Q: What is the target, and where does the binder sit on it?

A: It is a CASTOR ACT domain-containing protein from Cryptosporangium. An antibody Fv is modelled against two of its helices and the neighbouring loops. All structures and outcomes here are computed predictions, not measurements.

Q: The target sequence is: MSTFVPQKLHLRPDLFAIERHDSEDIVGSADWVALVRAPQGLTVIRTVADAADGWRAFQGQSSHELDVPGMLLSILAPLGEAGLPVFAASTYDADLVLVPASHAEKAATVLSTAGHEVHEDRDHHESL

The starting Fv is: VH: EVTLKESGPALVKPTQTLTLTCTFSGFSLSDGMGVAGWIRQPPGKALEWLANIYTGDNKYYNPSLKNRLTISKDTSKNQVVLTMTNMDPVDTATYYCARAASVDFEVWGQGTMVTVSS VL: DIQMTQSPSSLSASVGDRVTITCLASEDGDVLLAWYQQKPGKAPKLLIYADDKLASGVPSRFSGSGSGTDYTLTISSLQPEDFATYYCQQQNIKSVTFGGGTKVEIK

Numbering runs sequentially along each chain. HC and LC mark the binder's heavy and light chains, and residues without a prefix are the target's. The template is the best design so far. What does Y to H at HC position 54 do?

A: It is predicted to strengthen binding, and this design becomes the template. In CDR-H2, HC Y54 only rests against S112, whereas histidine hydrogen bonds to it. The smaller, polar ring probably suits the serine hydroxyl better.

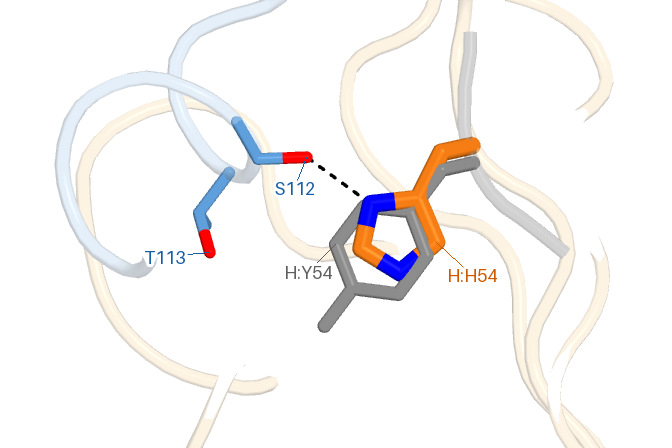
Y to H at HC position 54 beside S112 and T113, with the old side chain gray, the new one orange and target residues blue. These views use one predicted model apiece and draw its polar contacts as dashes; the discussion ignores those that don't recur across predictions.

Q: And D to P at LC position 51?

A: Predicted affinity decreases, so the template stands. LC D51, in CDR-L2, forms a salt bridge with K106. Proline has no charge to offer the lysine and makes no lasting contact.

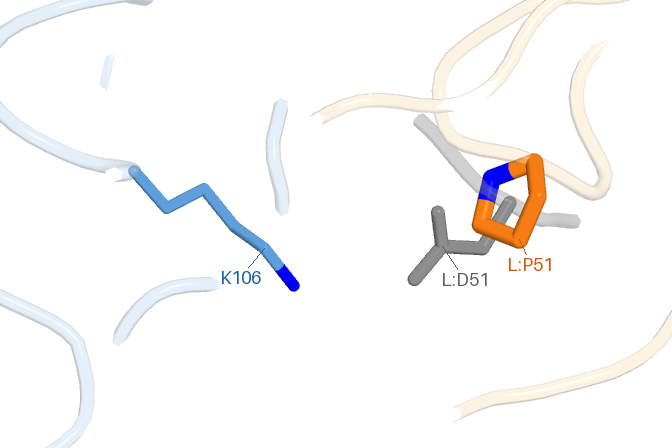
D to P at LC position 51, with K106.

Q: What about D to E at LC position 30 with L to F at LC position 32?

A: The pair is predicted to be highly damaging and is dropped. In the template's CDR-L1, LC D30 hydrogen bonds to H103 and the backbone of E105 and K106, while LC L32 lies against K106, T109 and V110. The mutant cannot be placed reliably on the target. Larger side chains may fit poorly here, but neither mutation can be blamed alone.

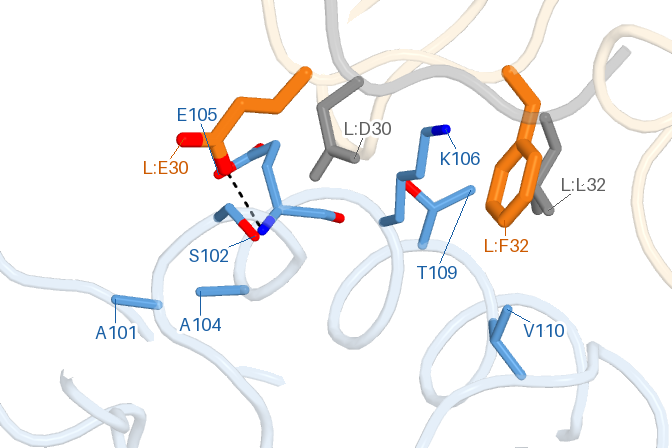
D to E at LC position 30 and L to F at LC position 32, near E105, K106, T109 and V110.

Q: How does I to H at LC position 93 fare?

A: It is predicted to destabilize the complex severely and is not kept. LC I93, in CDR-L3, touches S112 and hydrogen bonds through its backbone to T109. With histidine, no dependable binding arrangement emerges, so there are no new contacts to explain the loss.

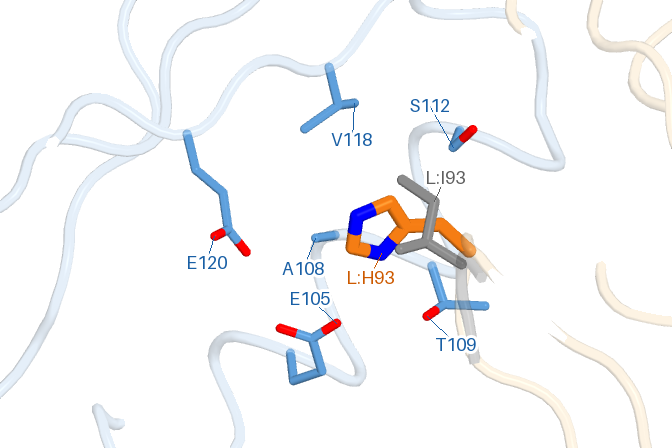
I to H at LC position 93, with E105, A108, T109, S112, V118 and E120.

Q: What follows from G to N at HC position 56 with D to E at LC position 51?

A: Predicted affinity increases, and both join the template. LC E51 preserves the salt bridge to K106. HC N56 grazes H116 and E117, where glycine grazed only E117. Elsewhere, HC H54 settles against S112, and LC I93 against A108 and T109. The gain cannot be assigned to one mutation.

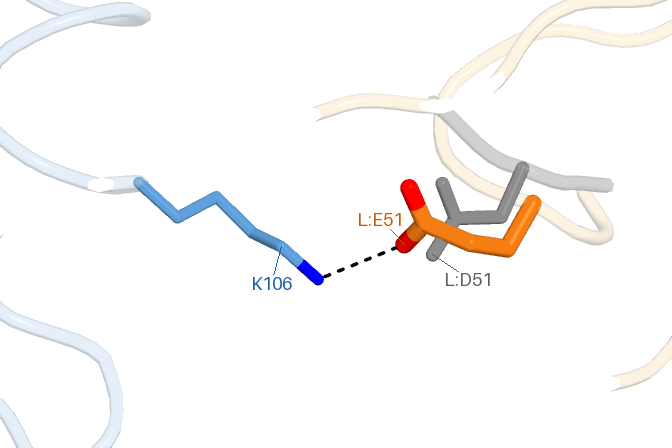
D to E at LC position 51, with K106.

Q: And A to Y at HC position 100, E to G at LC position 51 and Q to L at LC position 91?

A: Together they are predicted to weaken binding greatly, so the template stays. HC Y100 meets T113 more fully than alanine does, and LC L91 keeps glutamine's contact with T109. However, LC G51 gives up the K106 salt bridge, LC D30 loses its hold on E105, and HC H54 sits less closely against S112. The missing charge plausibly contributes, as with proline.

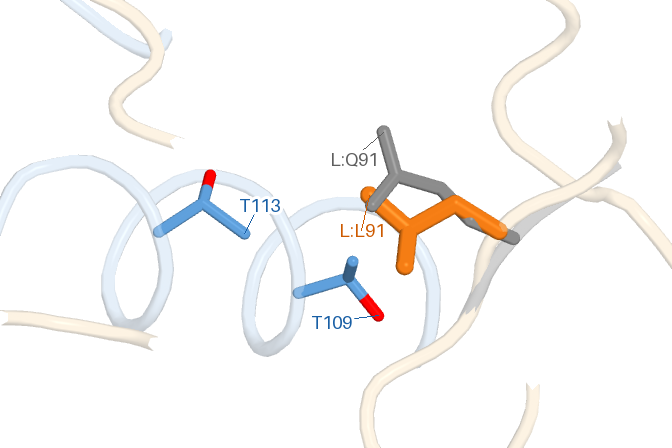
Q to L at LC position 91, with T109 and T113.

Q: What does I to L at LC position 93 do?

A: It is predicted to be tolerated, with about the same affinity, and is not carried forward. Leucine retains the backbone hydrogen bond to T109 but loses isoleucine's packing against A108, T109 and S112. A new hydrogen bond from HC H54 to the S112 backbone may compensate.

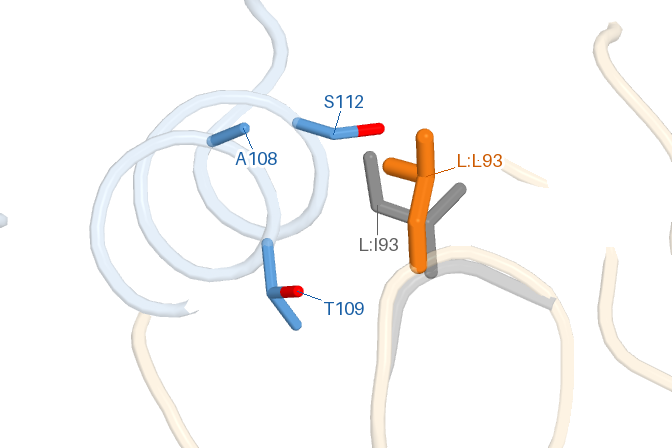
I to L at LC position 93, with A108, T109 and S112.

Q: And I to R at LC position 93?

A: This is predicted to stabilize the complex and enters the template. Arginine keeps the contacts with A108 and T109, adds salt bridges to E105 and E120, and hydrogen bonds to the V118 backbone. HC H54 again bonds to the S112 backbone. Length and positive charge probably let arginine engage acidic residues in a way leucine and histidine cannot.

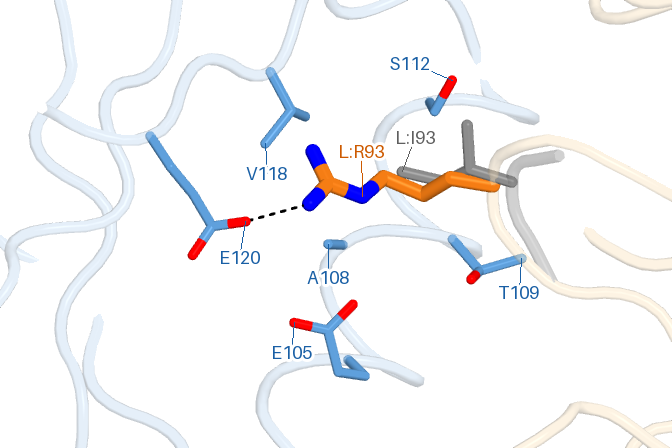
I to R at LC position 93, with E105, A108, T109, S112, V118 and E120.

Q: What about V to G at HC position 35 with D to T at LC position 30?

A: Predicted affinity decreases sharply, and neither is kept. Glycine loses valine's contact with T113, and threonine loses the whole aspartate network around H103, E105 and K106. HC H54 also lets go of S112. New CDR-H1 contacts with T3, F4 and P78 apparently cannot make up for this.

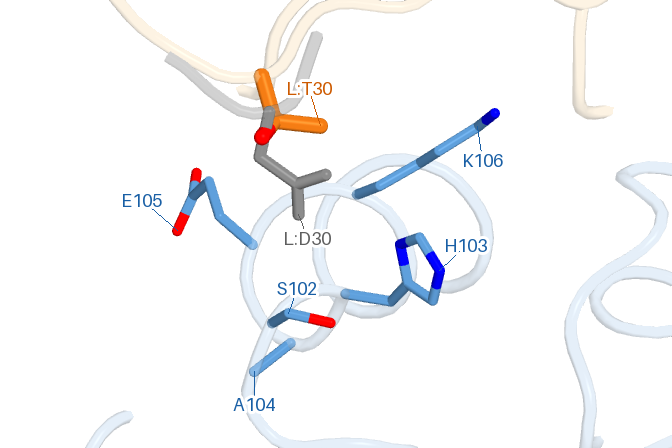
D to T at LC position 30, with S102 through K106.

Q: How does N to T at LC position 92 fare?

A: Predicted affinity is essentially unchanged, and so the template keeps asparagine. Either residue merely brushes T109, which suggests this side chain contributes little.

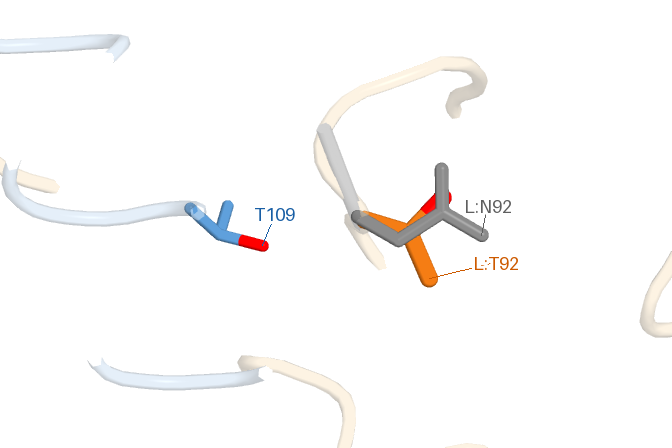
N to T at LC position 92, with T109.

Q: And K to R at LC position 53?

A: It is predicted to be neutral, and lysine stays. LC K53 skims E81, A82 and G83. Arginine hydrogen bonds to the E81 backbone and lies against the other two. The contacts do not explain why this closer fit brings no gain.

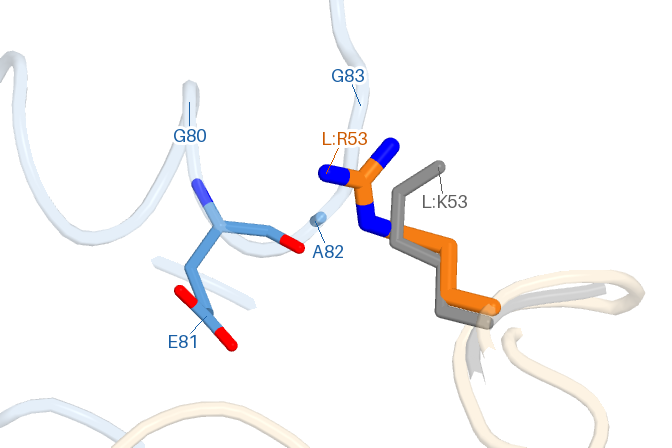
K to R at LC position 53, with G80 through G83.

Q: What comes of V to A at HC position 35, A to E at HC position 101 and E to D at LC position 51?

A: The combination is predicted to be advantageous and becomes the template. HC A35 touches T113 more lightly than valine, HC E101 stays at the fringe of T113 and A114, and LC D51 maintains the K106 salt bridge. The new contacts arise nearby: HC M33 meets A114, HC G34 forms a backbone-to-backbone hydrogen bond with it, and HC H54 reaches T113. Alanine may let CDR-H1 settle closer, though no mutation is isolated here.

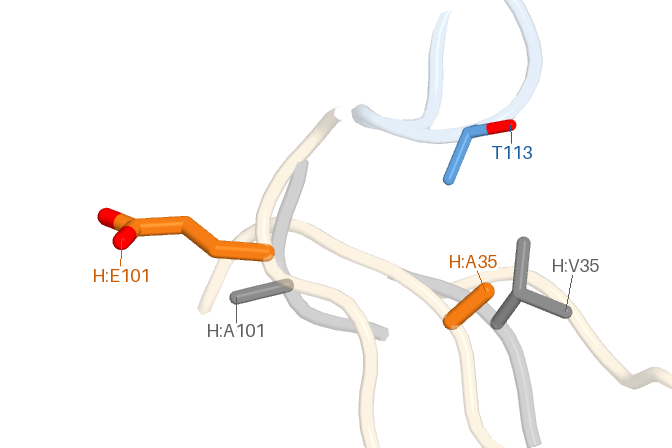
A to E at HC position 101 and V to A at HC position 35, with T113.

Q: What about L to F at LC position 32 with A to L at LC position 50?

A: They are predicted to destabilize the complex substantially and are discarded. Phenylalanine keeps K106 and V110 but trades T109 for A82 and L84, while LC L50 contacts A82 as alanine does. CDR-H3 loses P78 and A82 while gaining V110, and LC D30 loses its hydrogen bond to H103. The combined bulk may displace these neighbours.

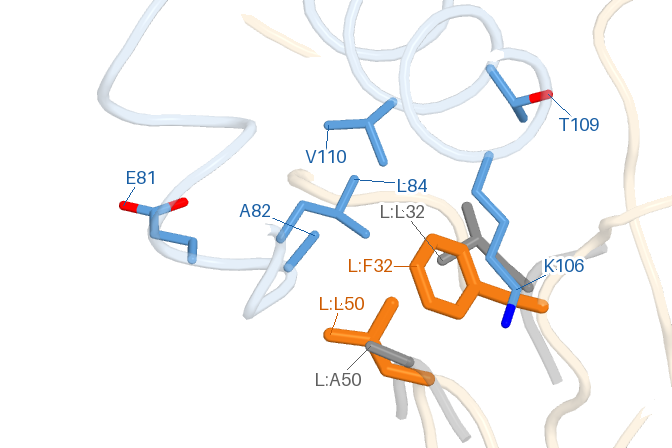
L to F at LC position 32 and A to L at LC position 50, near A82, L84, K106, T109 and V110.

Q: And L to Q at LC position 32?

A: It is predicted to weaken binding, so leucine stays. Glutamine still meets K106 and V110 but loses T109, while HC T55 gains a contact with F4. A polar amide probably suits this partly nonpolar helix face less well.

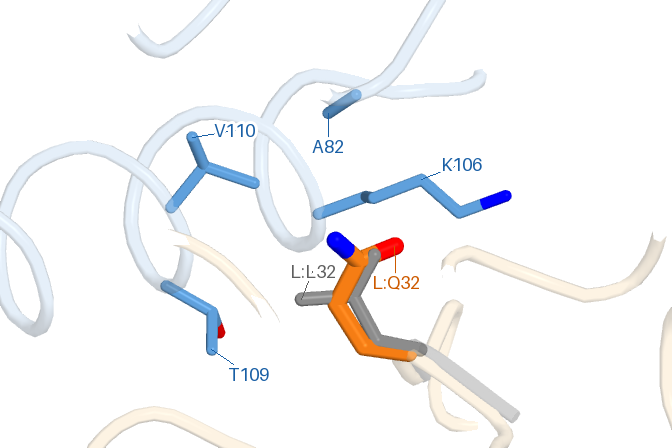
L to Q at LC position 32, with A82, K106, T109 and V110.

Q: Which design is best overall?

A: The one carrying HC A35, HC H54, HC N56, HC E101 and LC R93, with predicted binding far stronger than at the start. Its sequence is: VH: EVTLKESGPALVKPTQTLTLTCTFSGFSLSDGMGAAGWIRQPPGKALEWLANIHTNDNKYYNPSLKNRLTISKDTSKNQVVLTMTNMDPVDTATYYCARAESVDFEVWGQGTMVTVSS VL: DIQMTQSPSSLSASVGDRVTITCLASEDGDVLLAWYQQKPGKAPKLLIYADDKLASGVPSRFSGSGSGTDYTLTISSLQPEDFATYYCQQQNRKSVTFGGGTKVEIK

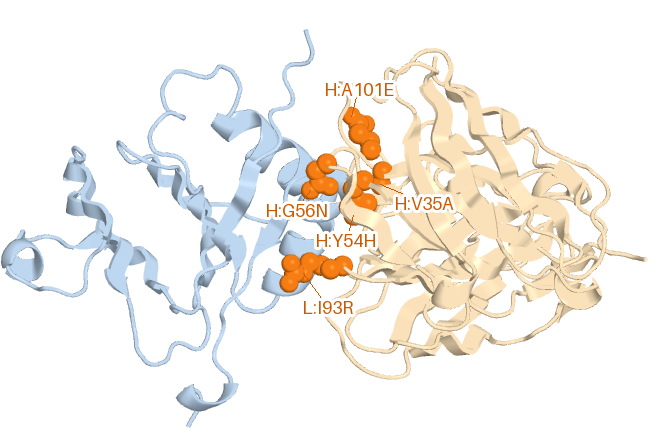
The final complex, with the target pale blue, the binder pale orange and side chains that differ from the start as orange spheres.

Q: What does this target want from a binder?

A: The predictions favor an acid, D or E, at LC position 51 for K106, and arginine at LC position 93 reaching toward E120. They favor keeping LC D30 for hydrogen bonds around H103, and the medium-sized, nonpolar LC L32 against T109 and V110. On the heavy chain they favor HC H54 bonded to S112 and CDR-H1 close to A114, while HC A35, HC N56 and HC E101 are supported only in combinations. They argue against removing the acid at LC position 51, glutamine at LC position 32 and histidine at LC position 93. With less certainty, because the mutations come in groups, they also disfavor replacing LC D30, adding bulk at LC positions 32 and 50, and glycine at HC position 35.